# Questions and Answers on a Binder for a Cyclic Nucleotide-Binding Domain

One phenylalanine on a helix of the target makes a useful landmark: it offers a flat, greasy, aromatic face, and the starting binder meets it with a single methionine. The target is a cyclic nucleotide-binding domain-containing protein from Chloroflexota, and the binder is a 64-residue minibinder. Everything said here about structure and outcome is a model's computed opinion of the interface; nothing was measured at the bench.

The target sequence: MAASPKFRQRYGKSQVIFEEGSIGSEMYLIHSGRVLLSVRRNETEQTPLVVLNPGDFFGEMALVDDSPRSTTAAAVEDDTELIVIDRPRFLFMVRQQPEFALSLMHTLCQRLRDMDKRLSPDGASS
The starting binder: GETPEEKVDRLLREAAAARDPGLRRRLMRLALVTVMEIPADSPEEARRHVRRVTARLREIRAAQ

Folding the sequences together gives this model.
């Protein structure tokens, strides 16, 4: 008896995966395609933050601390496939593969450094 | 089409060839997750798949 992957979801271009402020607890890993993360600028406009590629992940904050979704996530192109990782599966993966946790932390550190650059005061290092 | 096992093997080959550390990390992460989707008739079979991928990832990292 073979275990089948049940946690794949496919999205079409511009299809919303989740909206800022909504409740959810899963994180997502991009299997193929691309995902745009954005935040609400006003009732009708979104400010794009980043386009994520295969192997990137998002939605981890809600998984980790149960907070509402901090961004809106939408597929950039047709045939965007996501791997859905709920909390039990996340914990199982971390136990089986501690390297998975380190890879996530490394990426989160990179994202934090990139955010600091966007907020960087000119000449702050001097 | 491409089975999960075939995809894991391809991702590992691409990770080994990748020169960009960011791309290499993403490919390795995809392999780590994809291995969990390989059909297995027993928990022991599933663990064998994971051990094989983990060993290959260590080899790729050691070659850096």
């Amino acid at each position: 008896m073979a275990a089948s992957p049940k946690f794949r979801q496919r999205y079409g271009k511009s299809q919303v995966i989740f909206e800022e402020g909504s409740i959810g607890s899963e994180m997502y890993l991009i299997h193929s395609g691309r995902v745009l993360l954005s935040v609400r600028r006003n009732e009708t406009e979104q400010t794009p933050l980043v386009v994520l590629n295969p192997g990137d992940f998002f939605g981890e904050m809600a998984l980790v601390d149960d907070s509402p979704r901090s961004t809106t996530a939408a597929a950039v192109e047709d045939d965007t496939e996501l791997i859905v990782i709920d909390r039990p599966r996340f914990l199982f993966m971390v136990r089986q593969q501690p390297e998975f946790a380190l890879s996530l932390m490394h990426t989160l550190c990179q994202r934090l450094r990139d955010m600091d650059k966007r907020l960087s005061p000119d000449g702050a290092s001097s | 089409g491409e089975t999960p096992e075939e995809k894991v093997d391809r991702l590992l080959r691409e990770a080994a060839a990748a020169r960009d550390p960011g791309l290499r990390r993403r490919l390795m992460r995809l392999a780590l997750v994809t291995v969990m989707e390989i059909p297995a008739d027993s928990p022991e079979e599933a663990r064998r798949h994971v051990r094989r991928v983990t060993a290959r990832l260590r080899e790729i990292r050691a070659a850096q």

The landmark is the target's Phe92, and the methionine is the binder's Met36. The binder's second helix does most of the work. Its Arg26 and Arg29 hydrogen-bond around the target's Pro54, Gly55, Ser103 and Thr107, its Val33 sits among Leu29, Ile83, Met93 and Phe100, and its Glu37 forms a salt bridge with the target's Arg8. On the first helix, Lys7 reaches the target's His31; on the third, Arg61 pairs with the target's Glu99. In each round, substitutions are made in the best design so far, called the template.

1. Would the M36F variant hurt the binder's grip on the target? No, it is predicted to improve it, and by a large margin, so Phe36 enters the template. This position is on the binder's second helix. Met36 touches only the target's Phe92, while Phe36 reaches Phe92, Met93, Gln96 and Gln97. The likely reason is that a broad aromatic ring suits this largely greasy patch. The gain comes despite the loss of a backbone hydrogen bond from the binder's Leu32 to Gln97.

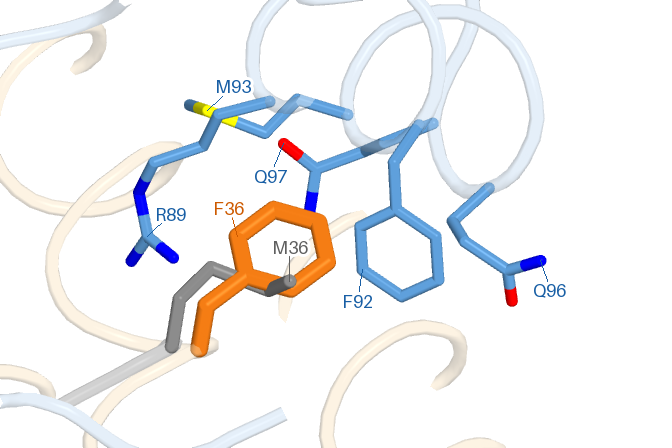
Close-up of M36F, with the old side chain in gray, the new one in orange and the target's Arg89, Phe92, Met93, Gln96 and Gln97 in blue. In every panel, a dashed line is a polar contact in that particular model; a bond that most other predictions lack is treated as absent in the text.

2. Suppose R25H were present. Would this binder become a poorer binder of the target? Yes, a poorer one, by prediction, and the template keeps Arg25. This residue is near the start of the second helix, where it lies against the target's His106. His25 still meets His106 and adds Ser103, so the contacts alone do not explain the loss.

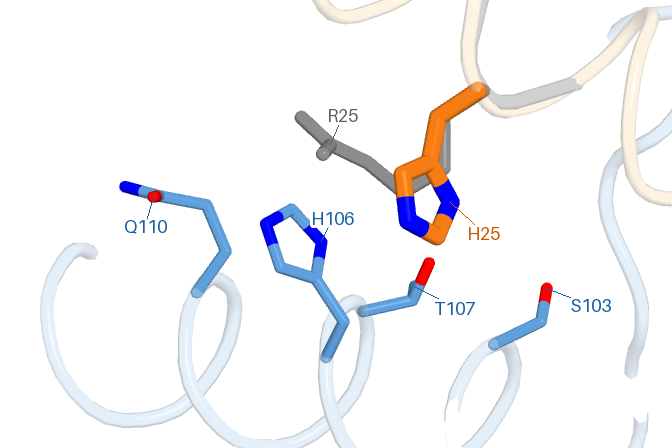
Close-up of R25H, with the target's Ser103, His106, Thr107 and Gln110.

3. Could you say whether T34L is a favourable change for binding the target? Yes, it is predicted to be favourable, and Leu34 joins the template. Thr34, on the second helix, has no steady contact with the target. Leu34 settles against the target's His31 and Ile83, two strand residues. A larger, greasier side chain probably makes use of a surface that threonine leaves unused. In the same model, the binder's Lys7 is no longer close to the like-charged Arg8 of the target.

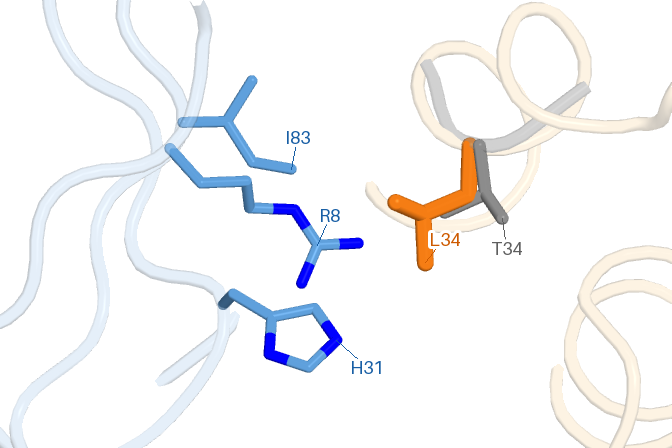
Close-up of T34L, with the target's Arg8, His31 and Ile83.

4. Would K7N, L30N and L32Q together hurt the binder's grip on the target? Yes, they are predicted to weaken binding, and the template stands. Asn7 keeps the hydrogen bond to the target's His31 but not the packing. Leu30 rests on Leu29, Pro54 and Gly55; Asn30 gives these up for hydrogen bonds to His31 and its backbone. At position 32, contact with Glu99 is exchanged for contact with Phe100, and the backbone bond to Gln97 appears. Perhaps the new polar bonds do not repay the lost greasy contact, but the round cannot say which substitution costs most.

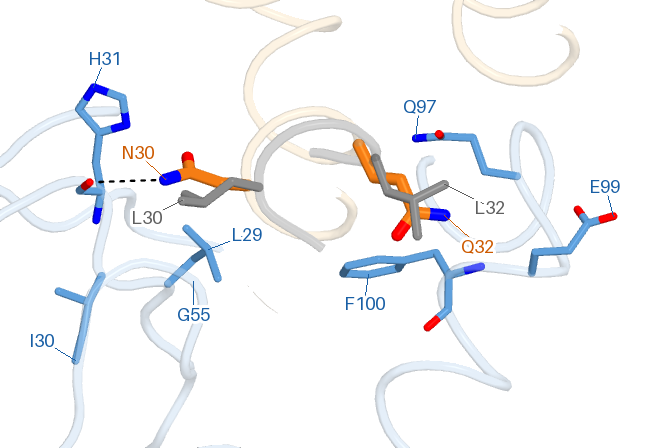
Close-up of L30N and L32Q, with the target's Leu29, Ile30, His31, Gly55, Gln97, Glu99 and Phe100.

5. Suppose L30Q were present, alone this time. Would this binder become a poorer binder of the target? Yes, a much poorer one, by prediction, and Leu30 remains in the template. Gln30 still lies against the target's Pro54 and Gly55 but loses Leu29. A polar amide is probably a bad match for this greasy spot, and here no other substitution shares the blame.

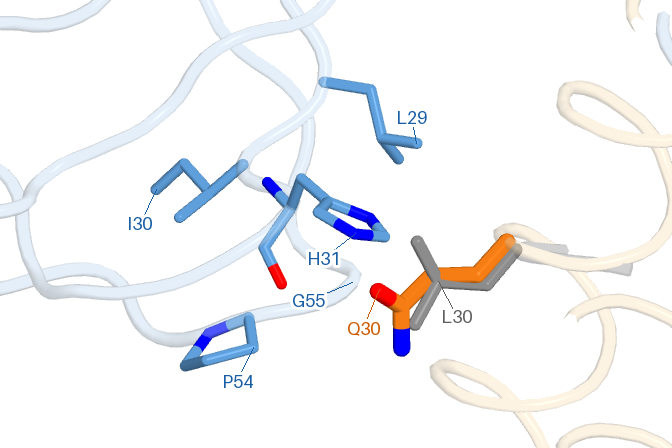
Close-up of L30Q, with the target's Leu29, Ile30, His31, Pro54 and Gly55.

6. Could you say whether R29K is a favourable change for binding the target? No, it is predicted to be strongly unfavourable, so Arg29 stays. In the middle of the second helix, Arg29 hydrogen-bonds to the target's Ser103 and Thr107 and to the backbone of Gly55 and Ser103, while resting on Leu29 and Phe57. Lys29 keeps only the bond to Thr107, plus packing against Phe57 and Ser103. Lysine probably brings a charge to the site without enough partners to pay for it.

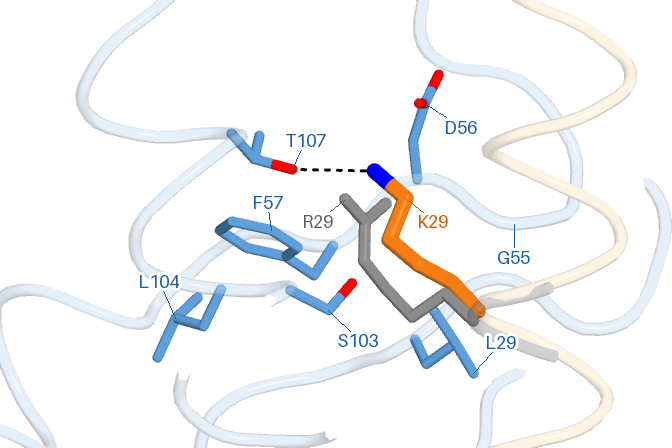
Close-up of R29K, with the target's Leu29, Gly55, Asp56, Phe57, Ser103, Leu104 and Thr107.

7. Would R29L, L32F and E37P together hurt the binder's grip on the target? Yes, they are predicted to weaken it greatly, and the template is unchanged. The model cannot place this variant reliably, so there are no trustworthy new contacts to compare. What is at stake is clear: the hydrogen bonds of Arg29, the contacts of Leu32 with Gln97 and Glu99, and the salt bridge from Glu37 to the target's Arg8. Proline disrupts helices, which makes E37P a reasonable suspect, though not a proven one.

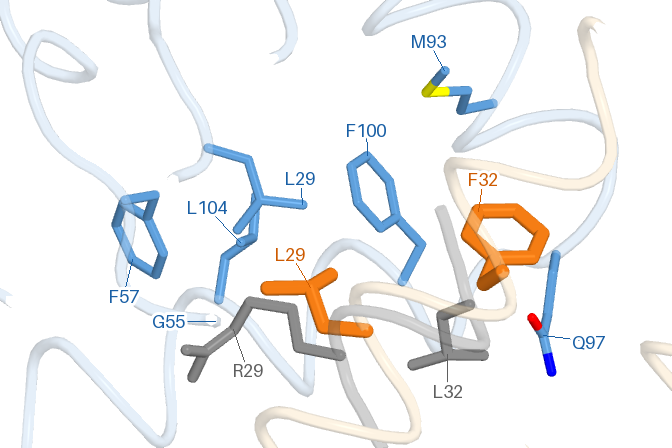
Close-up of R29L and L32F, with the target's Leu29, Gly55, Phe57, Met93, Gln97, Phe100 and Leu104.

8. Suppose L32I, F36Y and E37I were present. Would this binder become a poorer binder of the target? Yes, a much poorer one, by prediction, so none is carried forward. Tyr36 touches the same four target residues as Phe36. Ile32 keeps Gln97 but swaps Glu99 for Phe100. Ile37 leans on Ile83 and gives up the salt bridge with Arg8, and the binder's Arg58 loses its own with Glu99. The lost charge pairing may matter, but the three substitutions cannot be separated.

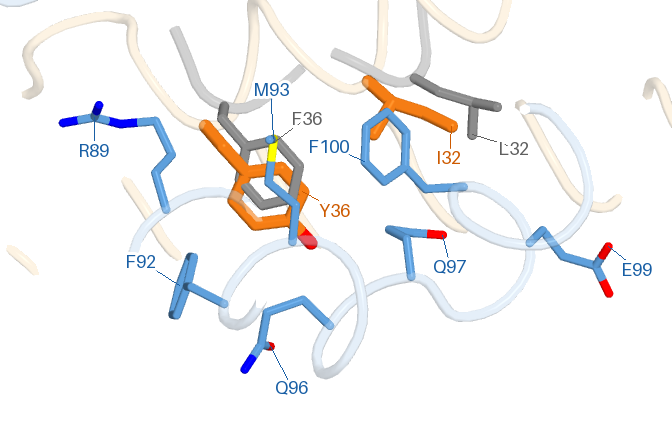
Close-up of F36Y and L32I, with the target's Arg89, Phe92, Met93, Gln96, Gln97, Glu99 and Phe100.

9. Could you say whether K7E, R25K and R29M, taken together, are favourable for binding the target? Yes, they are predicted to be favourable, and all three enter the template. Glu7 keeps both the hydrogen bond and the packing with the target's His31. Lys25 only grazes His106 and Thr107. Met29 drops every hydrogen bond Arg29 made and nestles against Phe57, Phe100 and Ser103. An uncharged, flexible side chain may suit the greasy part of this spot, though no single substitution can claim the gain.

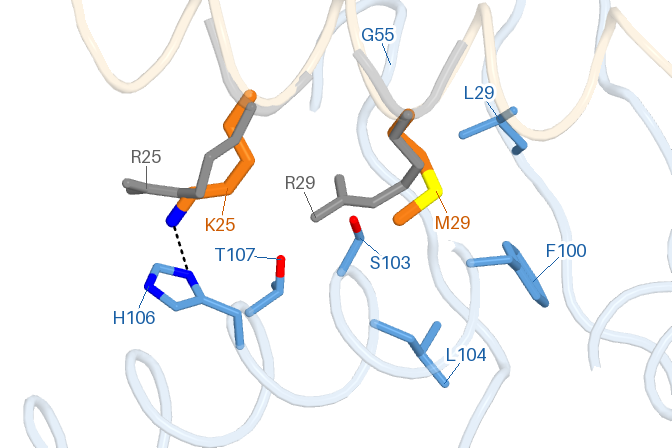
Close-up of R29M and R25K, with the target's Leu29, Gly55, Phe100, Ser103, Leu104, His106 and Thr107.

10. Would the L32M variant hurt the binder's grip on the target? No, binding is predicted to hold steady, and the template keeps Leu32. Met32 retains Gln97 and Glu99, adds Phe100 and Ser103, and gains a backbone hydrogen bond to Gln97. The longer contact list brings no predicted benefit; perhaps one greasy side chain simply replaces another.

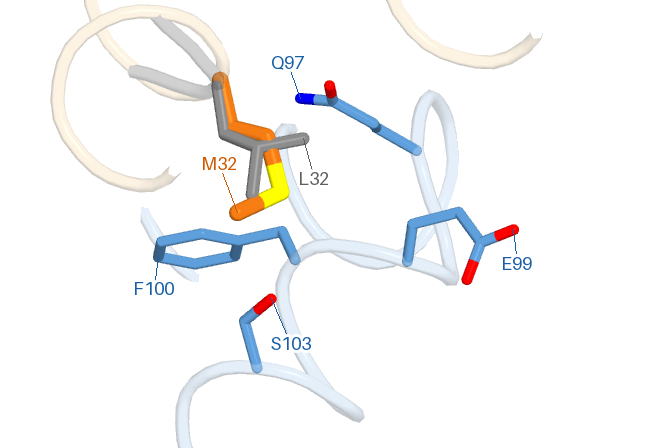
Close-up of L32M, with the target's Gln97, Glu99, Phe100 and Ser103.

11. Suppose K25A, F36L and V53L were present. Would this binder become a poorer binder of the target? Yes, a much poorer one, by prediction, and the template stays put. Ala25 loses the slight touch of Lys25, and Leu53, on the third helix, grazes Gln97 just as Val53 does. Leu36 keeps Phe92 and Met93 but loses Gln96 and Gln97. The missing aromatic ring is the likeliest cause, though the grouping leaves doubt.

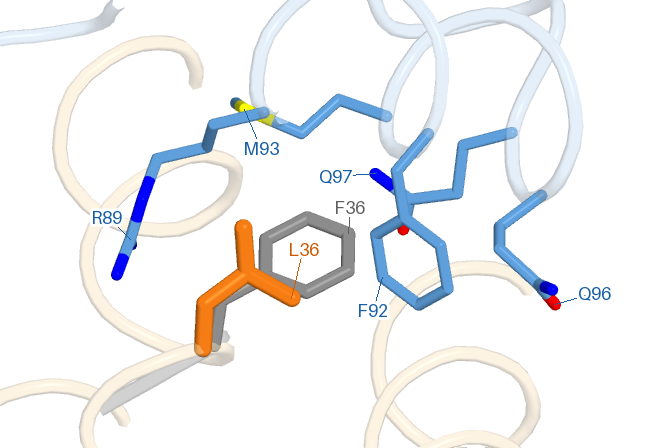
Close-up of F36L, with the target's Arg89, Phe92, Met93, Gln96 and Gln97.

12. Could you say whether R26T, E37W and V53T together are favourable for binding the target? No, they are predicted to be strongly unfavourable, and the template holds. Thr26 keeps the hydrogen bond to the backbone of Pro54 but loses contact with Asn53, Gly55 and Asp56. Trp37 gives up the salt bridge with Arg8 for Phe7, Ile83, Arg89 and Met93, while the binder's Glu7 picks up a salt bridge with Arg8. Thr53 has no steady contact. The shorter Thr26 may cost reach, but the contacts do not settle the cause.

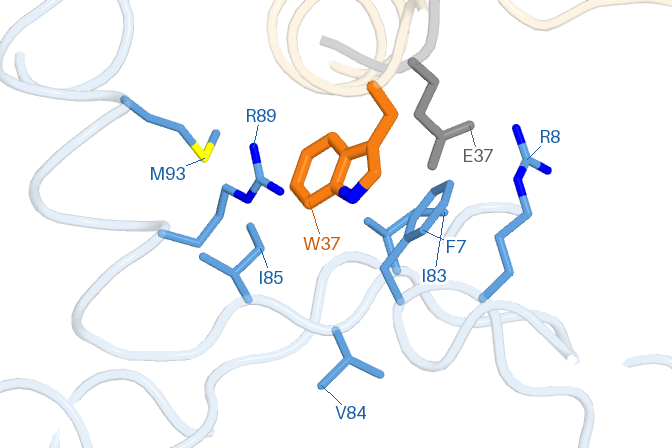
Close-up of E37W, with the target's Phe7, Arg8, Ile83, Val84, Ile85, Arg89 and Met93.

13. Would the L30T variant hurt the binder's grip on the target? Yes, it is predicted to weaken it greatly, and Leu30 stays. In this template Leu30 rests on Leu29, His31, Pro54 and Gly55; Thr30 keeps only Leu29. Threonine is smaller and more polar, so it probably fills the spot poorly. The neighbouring Leu34 also loses His31.

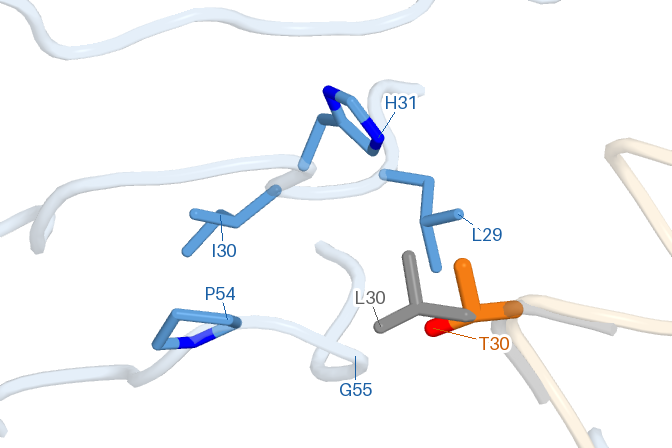
Close-up of L30T, with the target's Leu29, Ile30, His31, Pro54 and Gly55.

14. Suppose R61E were present. Would this binder become a poorer binder of the target? No, about as good as before, by prediction, and the template keeps Arg61. Near the end of the third helix, Arg61 forms a salt bridge with the target's Glu99 and a hydrogen bond with Ser103. Glu61 makes no steady contact. The binder's Arg58 still pairs with Glu99, which may be why the loss matters so little.

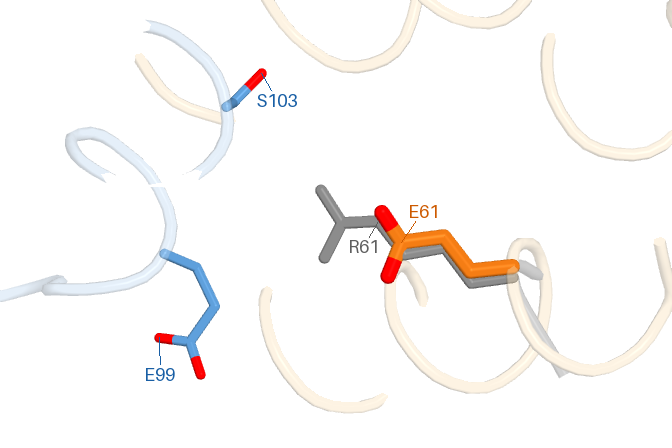
Close-up of R61E, with the target's Glu99 and Ser103.

15. Could you say whether M29F, F36Q and R61Q together are favourable for binding the target? No, they are predicted to be unfavourable, and the template is kept. Phe29 holds all of Met29's contacts and adds Leu29 of the target. Gln61 loses the contacts of Arg61. Gln36 exchanges packing against four residues for one hydrogen bond to Gln97. Putting a polar chain where the aromatic ring sat is a plausible cause, but not an isolated one.

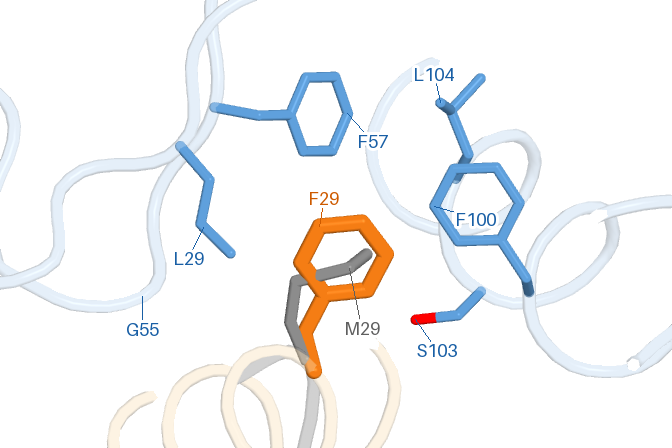
Close-up of M29F, with the target's Leu29, Gly55, Phe57, Phe100, Ser103 and Leu104.

16. Would R26K, L30Y and L34A together hurt the binder's grip on the target? Yes, they are predicted to weaken it greatly, and the template does not change. The model gives no dependable placement, so the new contacts cannot be read. The old ones are Arg26 around Asn53 to Asp56, Leu30 on Leu29, His31, Pro54 and Gly55, and Leu34 on His31 and Ile83. Which loss matters most remains open.

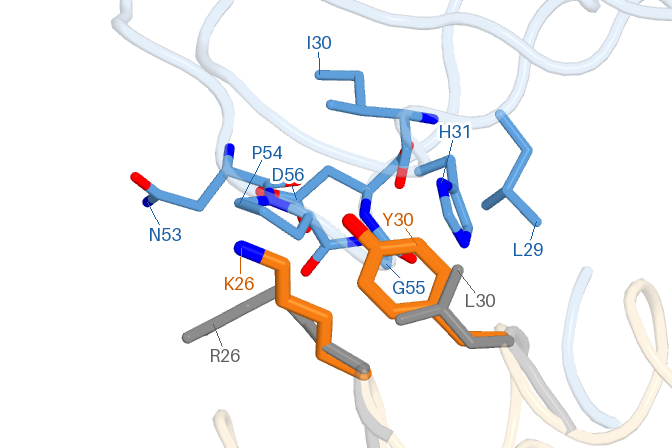
Close-up of L30Y and R26K, the variant laid onto the earlier design's pose, with the target's Leu29, Ile30, His31, Asn53, Pro54, Gly55 and Asp56.

17. Suppose K25D, R26Q and V50F were present. Would this binder become a poorer binder of the target? No, about as good as before, by prediction, so the template stays. Asp25 still grazes His106. Gln26 loses Asn53 and Pro54 but keeps Gly55 and Asp56, with a hydrogen bond to Asp56. Phe50, on the third helix, adds Gln96 to Gln97. Gains and losses may cancel, but the grouping hides any individual effect.

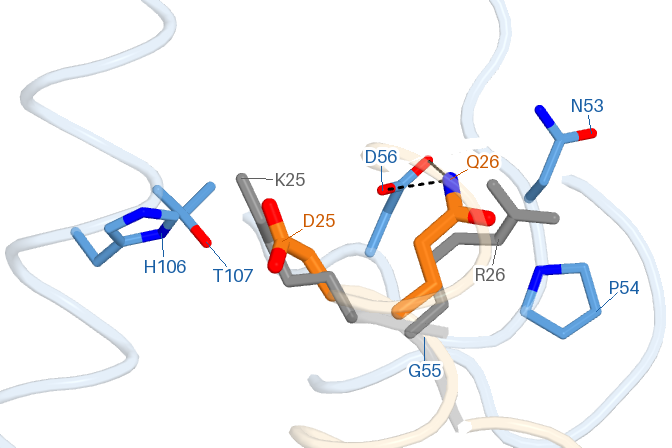
Close-up of R26Q and K25D, with the target's Asn53, Pro54, Gly55, Asp56, His106 and Thr107.

The best design overall is therefore the template formed in round 9, carrying K7E, R25K, R29M, T34L and M36F. It is predicted to be far better than the starting binder.

The final binder: GETPEEEVDRLLREAAAARDPGLRKRLMMLALVLVFEIPADSPEEARRHVRRVTARLREIRAAQ

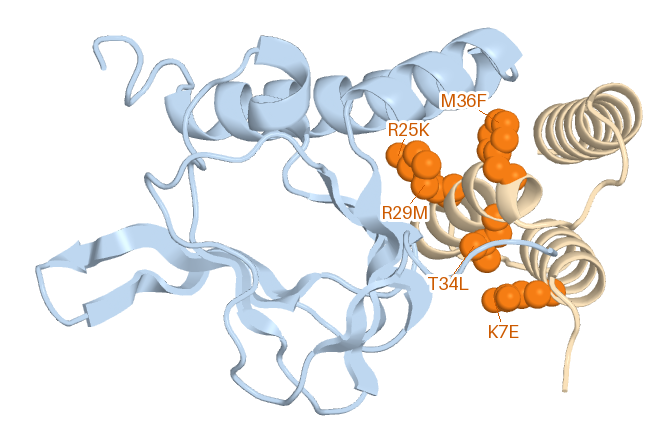
The whole final complex, with the target in pale blue, the binder in pale orange and the side chains that differ from the start as orange spheres.

What does this target want from a binder? The predictions favor a second helix with a greasy face. Position 36 wants an aromatic side chain: phenylalanine clearly beats methionine against Phe92 and its neighbours, and leucine and glutamine appear only in losing groups. Position 30 wants leucine against Leu29, Pro54 and Gly55; glutamine and threonine each fail badly there on their own. Position 34 favors leucine over threonine, beside His31 and Ile83. Position 32 accepts leucine or methionine equally.

Position 29 needs more care. Lysine is a poor replacement for arginine, while methionine does well as part of a group. At position 37, glutamate facing the target's Arg8 is the safe choice, since every group that replaces it loses heavily, though none isolates it. Glutamate at position 7 is also compatible with that neighbourhood. The edges look more forgiving: Arg61 can become glutamate with little predicted change, and positions 25, 26 and 50 tolerate one combined change, although histidine at 25 does worse than arginine.

The things to avoid are polar replacements at position 30, loss of the aromatic ring at 36, and, more tentatively, proline at 37. A longer list of contacts does not by itself promise a better predicted binder.